A tyrosine near the beginning of the target's first helix was the most distinctive residue of this site. It is large and aromatic, yet it carries a hydroxyl group that can hydrogen-bond, and its neighbor in the chain is a histidine. The target was the DnaB-like helicase N-terminal domain-containing protein from Mycoplasmatota. The structures and the binding effects described here were all computed by models, and none of them is an experimental finding.

Target sequence: MAKVLPYHREAEQSVLGIIFLDPKEIVSVIDQLNQEDFFEQGHGLIFSAMKDLFQENLKIDYASVAARLEQTQNLERAGGKKYLFQLA

Starting binder, a minibinder of 89 residues: MSILNRFNKKDIKKLVARFEKAIENDDKEVMEELLDIVIEILRSALERGGDDDEHEYRDLFKLLVLIYKRLAKENKKEEKKKKKKKKKQ

The tyrosine is Y7 of the target and the histidine is H8. Further along, target residues A11, V15, I18, I19, V29 and L33 offered nonpolar surface. Around them stood the acids E10, E12, E25, E36 and D37, with K24 as a basic exception. The binder met this surface with its second and third helices. Each mutant below was compared with the template, meaning the best design so far, and a substitution entered the template only when the mutant was predicted to be better.

The first mutant carried L35F. In the template, L35 on the binder's helix 2 lay against target residues Y7 and A11. Per the model, L35F appeared to compromise binding. F35 still touched A11 but no longer Y7. Elsewhere, binder Y68 gained contact with target F38 and a hydrogen bond to the backbone of F39, while binder E54 came near E25, acid facing acid. The larger ring probably suited this spot less well than leucine. The template stayed as it was.

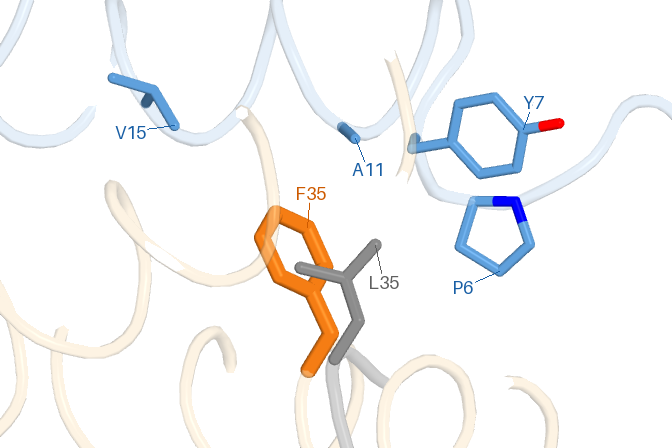
Close-up of L35F, with the old side chain in gray, the new one in orange and target residues P6, Y7, A11 and V15 in blue. Each close-up shows one of several predicted models, with close polar atoms joined by dashes; the text goes by what most predictions agree on, which may be fewer bonds.

The next mutant carried L71D, on the binder's helix 3. L71 had rested against target Y7. Predicted outcome for L71D: a large loss of affinity. The model could not place D71 with confidence, so no new contacts could be read. A likely reason is that a charged carboxylate is a poor replacement for a nonpolar side chain against an aromatic ring. The template was unchanged.

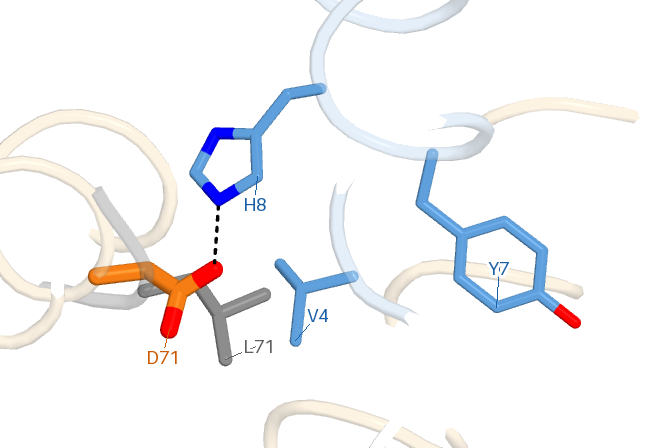
Close-up of L71D, with target residues V4, Y7 and H8.

It was V65S that was evaluated next. V65, on helix 3, had touched target V29 and L33. The resulting binder was predicted to be a looser binder of the target than the template. S65 still reached both residues, and nearby L66 gained contact with Q32. Binder N75, however, lost its hydrogen bond to Y7, and binder D51 came near D22, another acid. Serine is smaller and more polar than valine, which probably made it a weaker partner for V29 and L33. V65 was kept.

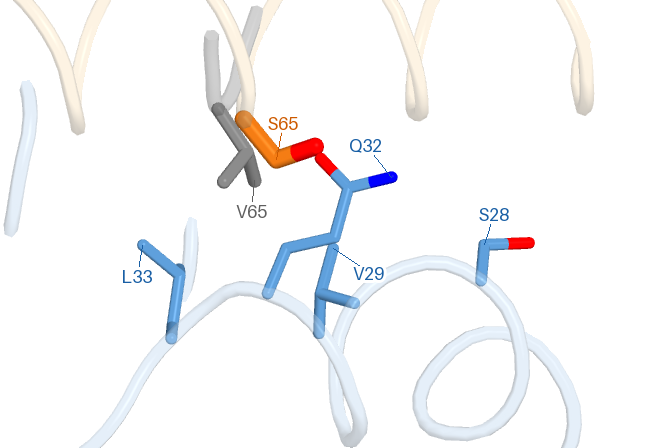
Close-up of V65S, with target residues S28, V29, Q32 and L33.

Another helix 3 mutant carried F61L. F61 had one of the widest footprints in the interface, touching target V15, I18, I19, E25 and V29. Affinity flag for F61L, as predicted: flat. L61 kept V15, I18 and V29 but gave up I19 and E25, while binder I39 picked up a contact with E10. Both side chains are nonpolar, which may be why the smaller one served about as well. With no predicted gain, F61 stayed in the template.

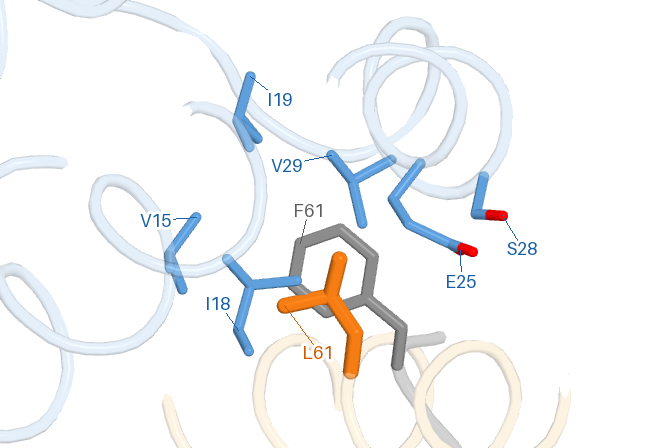
Close-up of F61L, with target residues V15, I18, I19, E25, S28 and V29.

Next came Y57F, near the start of helix 3. Y57 had made only marginal contact with target E25. With Y57F, binding was predicted to improve. F57 now lay against both I18 and E25. The substitution removed only a hydroxyl group, and the less polar ring was probably better matched to the nonpolar I18. One less favorable change came with it, as binder D36 drew near target E10, which has the same charge. Y57F was carried forward, so F57 became part of the template.

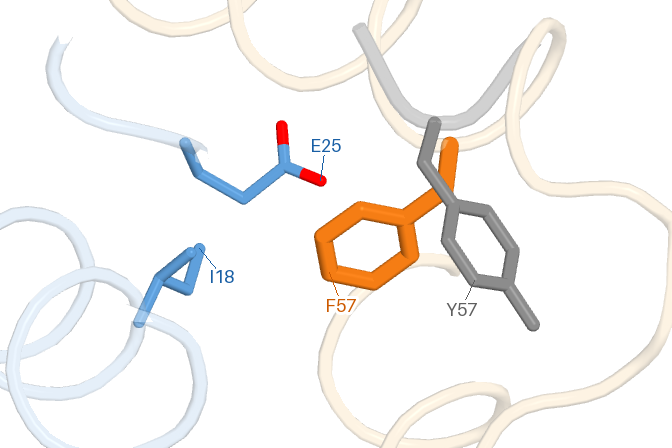
Close-up of Y57F, with target residues I18 and E25.

On that template, E32I was made in helix 2. E32 had only grazed target Y7. For the variant E32I, predicted affinity was at parity. I32 made fuller contact with Y7, as a nonpolar side chain beside an aromatic ring might. The contacts do not show why this brought no predicted benefit. E32 was retained.

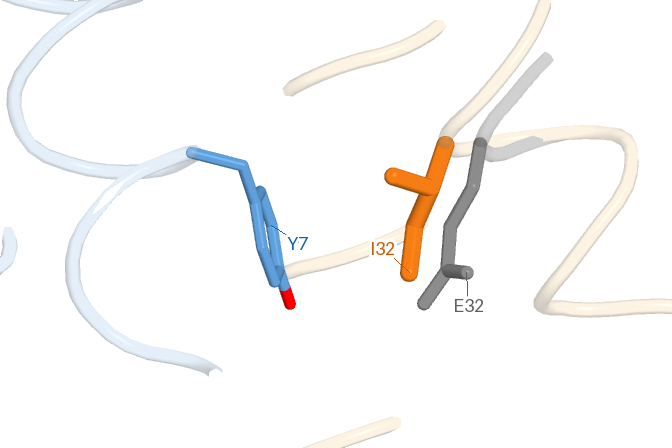
Close-up of E32I, with target residue Y7.

The mutant N75E changed a residue on helix 3. N75 had touched target H8 and hydrogen-bonded to it. Per the model, N75E appeared to be neutral. E75 still touched H8, but without the hydrogen bond. Binder I39 gained contact with S14, while binder R43 lost its salt bridge with E10. Those losses may have offset whatever the new side chain offered. N75 remained in the template.

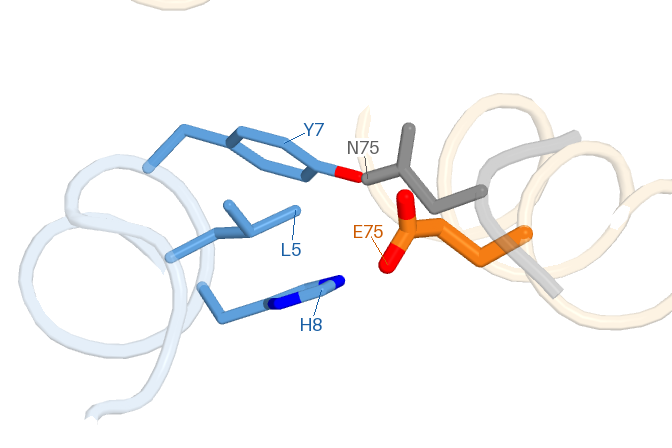
Close-up of N75E, with target residues L5, Y7 and H8.

Four substitutions were then made together: L42F, K62H, L66Q and N75I. In the template, L42 touched target I18, K62 touched S28, L66 had marginal contact with Q32, and N75 touched and hydrogen-bonded to H8. Predicted outcome for the set: a loss of affinity. F42 kept I18, and H62 exchanged S28 for a hydrogen bond to Q32. Q66 remained marginal, and I75 touched H8 without a hydrogen bond, which its side chain cannot form. Binder F57 also lost E25, and E54 came near the like-charged D22. On the other side of the ledger, D36 was no longer close to E10, I39 gained contact with E10, and Y68 gained a hydrogen bond to the backbone of D37. The four changes were not separated, so the loss cannot be assigned to any one of them. None was adopted.

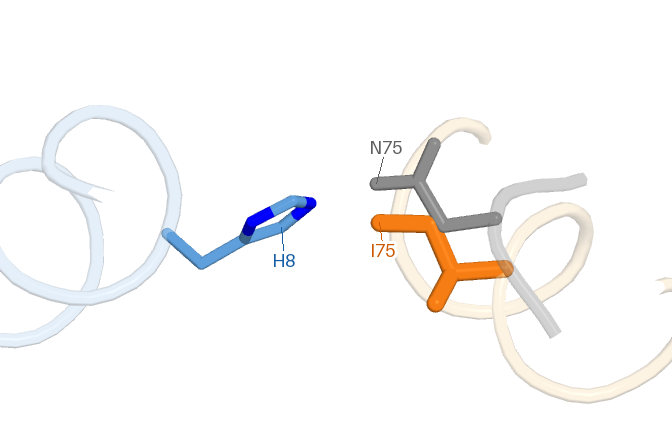
Close-up of N75I, with target residue H8.

It was R58H, on helix 3, that was evaluated next. R58 had touched target S28. The resulting binder was predicted to be as tight a binder of the target as the template. H58 turned to E25 instead, touching it and hydrogen-bonding to it, while I39 gained S14. One polar neighbor was traded for another, which may be why little changed. R58 stayed.

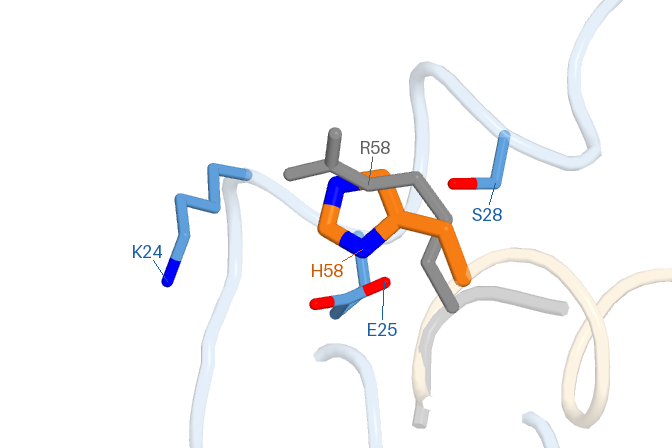
Close-up of R58H, with target residues K24, E25 and S28.

A second four-part mutant combined D36L, S44Q, R58S and A72R. D36 had sat near target E10, acid beside acid. S44 had no steady contact with the target, R58 touched S28, and A72 barely reached H8. Affinity flag for this set, as predicted: up. L36 now lay against Y7. S58 hydrogen-bonded to E25 and S28, and R72 touched F39 and hydrogen-bonded to the backbone of D37. Q44 remained without steady contact, and I39 gained E10. Removing one of two neighboring like charges plausibly helped, but the four substitutions were never tested apart, so the credit is shared. All four entered the template alongside F57.

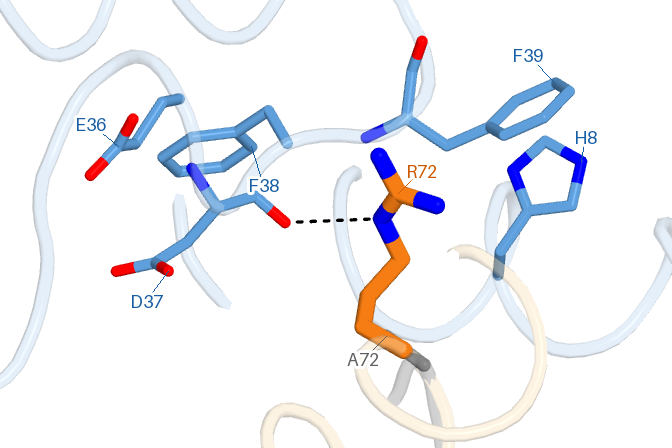
Close-up of A72R, with target residues H8, E36, D37, F38 and F39.

The new arginine was then replaced in the mutant R72Q. As just described, R72 touched target F39 and hydrogen-bonded to the backbone of D37. With R72Q, binding was predicted to hold steady. Q72 kept the hydrogen bond to the D37 backbone, gave up F39, and gained both contact and a hydrogen bond with H8. R43 lost its salt bridge with E10. Both side chains are polar and can hydrogen-bond, which may be why they were nearly interchangeable. R72 was kept.

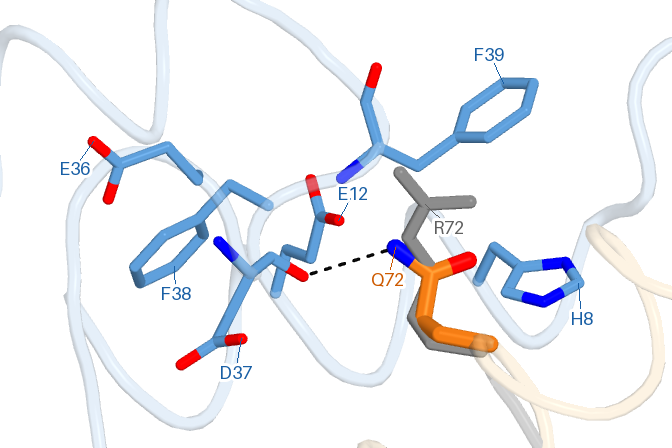
Close-up of R72Q, with target residues H8, E12, E36, D37, F38 and F39.

The following mutant changed four nonpolar residues at once: L35I, L36V and I39Y on helix 2, and F61L on helix 3. L35 had touched target A11, L36 had touched Y7, and I39 had touched E10, A11 and S14. F61 still covered V15, I18, I19, E25 and V29. For this variant, the predicted affinity showed a large loss. I35 reached both Y7 and A11, but V36 had no steady contact, Y39 lost S14, and L61 kept only V15 and V29. R43 lost its salt bridge with E10, S58 its hydrogen bond to E25, and L64 its contact with V15. Small gains, L46 on I18 and a Y68 hydrogen bond to the D37 backbone, did not make up for this, and E54 again came near D22. F61L alone had been about neutral on an earlier template, so it may not be the main cause, but the set does not say which change was. The template was unchanged.

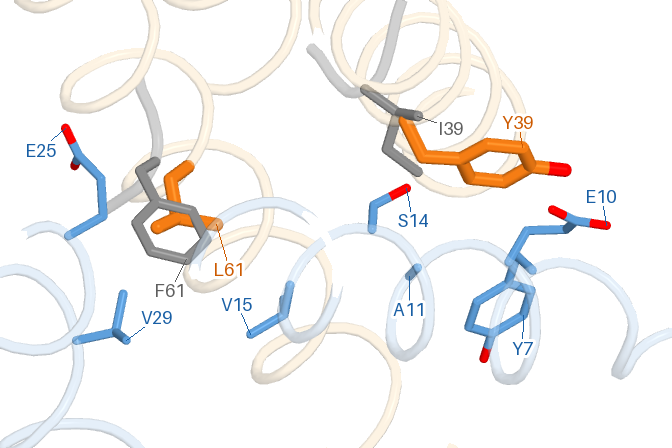
Close-up of F61L and I39Y, with target residues Y7, E10, A11, S14, V15, E25 and V29.

Position 65 was changed again, this time by V65W. V65 touched target V29 and L33, as before. Per the model, V65W appeared to compromise binding severely. W65 lost both residues and only skimmed Q32. F61 let go of I19, and K69 lost its contacts with Q32 and D37, although E54 gained a salt bridge with K24. The indole was probably too bulky for a place that valine filled. V65 stayed.

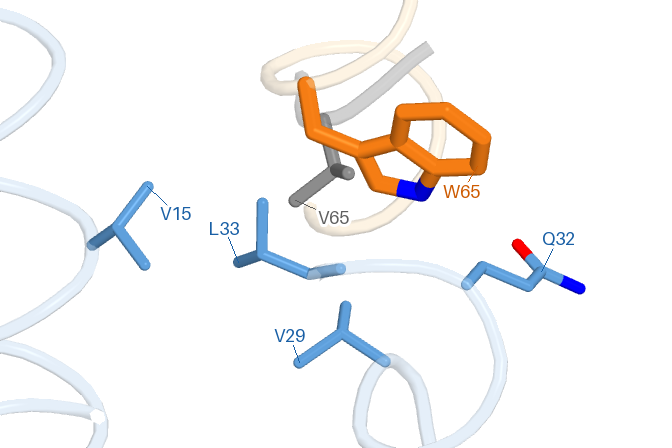
Close-up of V65W, with target residues V15, V29, Q32 and L33.

N75E was then made on the current template, which now held L36, Q44, S58 and R72. Here N75 had no steady contact with the target. Predicted outcome for N75E: a gain of affinity. E75 hydrogen-bonded to both Y7 and H8 and touched H8, and E54 gained contact with K24. A carboxylate can hydrogen-bond with tyrosine and histidine, which fits the gain. The same substitution had been neutral on the earlier template, where E75 formed no such bonds, so its value seems to depend on its surroundings. E75 was carried forward.

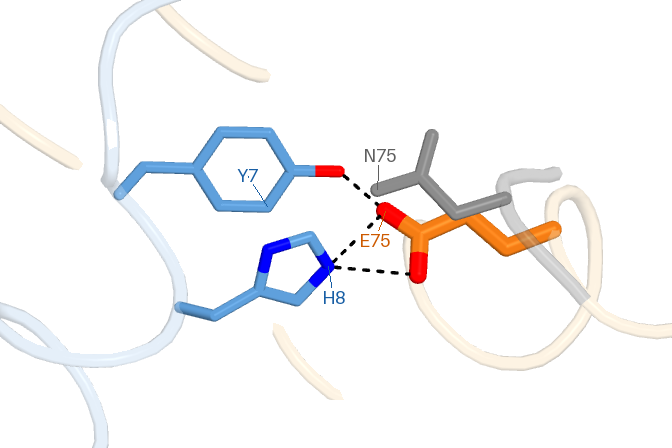
Close-up of N75E, with target residues Y7 and H8.

It was the set S58G, L64F, V65Q and K69I, all on helix 3, that was evaluated next. S58 had hydrogen-bonded to target E25, L64 had touched V15, and V65 had touched V29 and L33. K69 had made a salt bridge with D37, a hydrogen bond to the backbone of Q32, and contact with both. The resulting binder was predicted to be a far looser binder of the target than the template. None of the four new side chains was placed with confidence. Isoleucine has no charge with which to replace the lysine's salt bridge, which probably contributed, but the changes were not separated. All four were set aside.

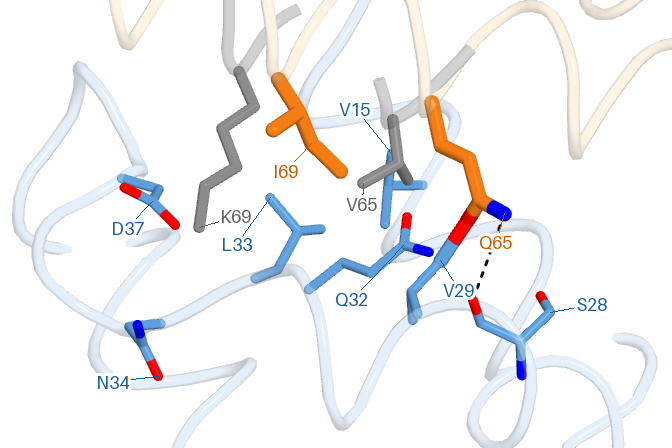
Close-up of V65Q and K69I, with target residues V15, S28, V29, Q32, L33, N34 and D37.

Another set joined I39Y, L42M and L46I on helix 2 with R72M on helix 3. I39 had touched target E10 and A11, L42 had touched I18, and L46 had touched L21. R72 had touched F39 and hydrogen-bonded to the backbone of D37. Affinity flag for the set, as predicted: sharply down. M42 and I46 kept their partners, but Y39 touched only S14. M72 lay against H8 and F39 without the hydrogen bond, which methionine's side chain would not be expected to replace. R43 lost its salt bridge with E10, L64 lost V15, and K76 lost its hydrogen bond to the backbone of E36. Again, no single change can be blamed. The template held.

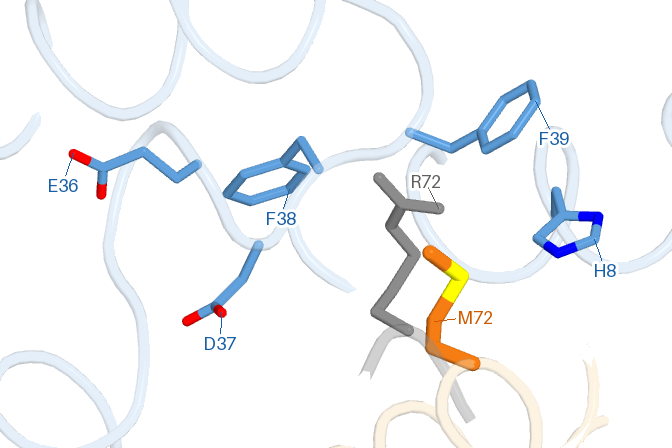
Close-up of R72M, with target residues H8, E36, D37, F38 and F39.

D52V fell in the loop between helices 2 and 3, where D52 had no steady contact with the target. With D52V, binding was predicted to hold steady. V52 made no steady contact either, so a small effect is unsurprising. D52 was kept.

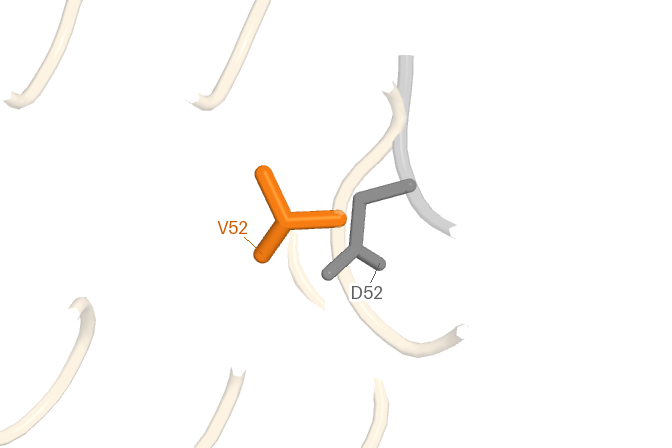
Close-up of D52V, with no target residue close enough to be drawn.

R70K, on helix 3, also changed a residue without steady target contact. For the variant R70K, predicted affinity was at parity. K70 made no steady contact, and the only recorded shift was E54 losing K24. Arginine and lysine are both basic, so the swap was a mild one. R70 stayed.

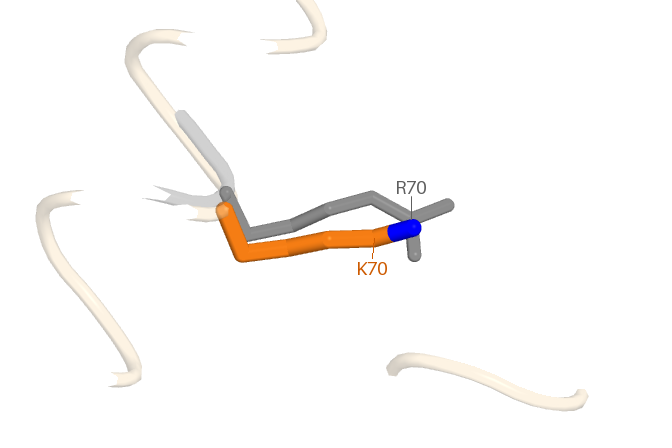
Close-up of R70K, with no target residue close enough to be drawn.

The best design overall was therefore the template that had gained E75. It differed from the starting binder by D36L, S44Q, Y57F, R58S, A72R and N75E, and it was predicted to bind far better than that start.

Final design: MSILNRFNKKDIKKLVARFEKAIENDDKEVMEELLLIVIEILRQALERGGDDDEHEFSDLFKLLVLIYKRLRKEEKKEEKKKKKKKKKQ

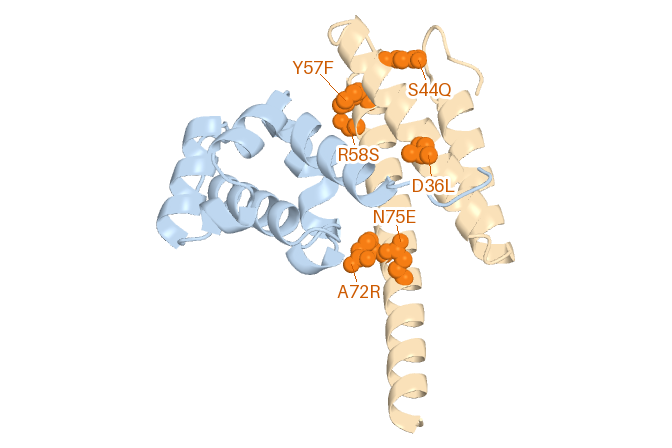
The whole final complex, with the target in pale blue, the binder in pale orange and the side chains that differ from the start as orange spheres.

What the predictions favored was a nonpolar core with polar groups at chosen points around it. At binder position 65, facing target V29 and L33, they favored valine: serine was worse and tryptophan far worse, and glutamine appeared only in a poor combination. Position 71, against Y7, wanted a nonpolar side chain and not an acid. At position 35, leucine was preferred to phenylalanine. Position 57 favored phenylalanine over tyrosine beside I18 and E25, while position 61 accepted phenylalanine or leucine.

Around that core, glutamate at position 75 was favored where it could hydrogen-bond to Y7 and H8, though only on the later template. Position 72 did about equally well with arginine or glutamine, both able to hydrogen-bond to the backbone of D37. Leucine at 36 and serine at 58 arrived in a favorable group, so their separate worth is unproven. Binder K69 and R43 paired with the acids D37 and E10, and keeping them seems prudent, although neither was tested alone.

The predictions advise against putting an acid where the binder meets Y7 with nonpolar surface, and against bulk at position 65. Tyrosine at position 39 deserves caution, since both sets containing it fared far worse, but it was never isolated. Acids placed near E10, E25 or D22 are also questionable on grounds of charge. Changes at positions away from the target, such as 52 and 70, were predicted to matter little.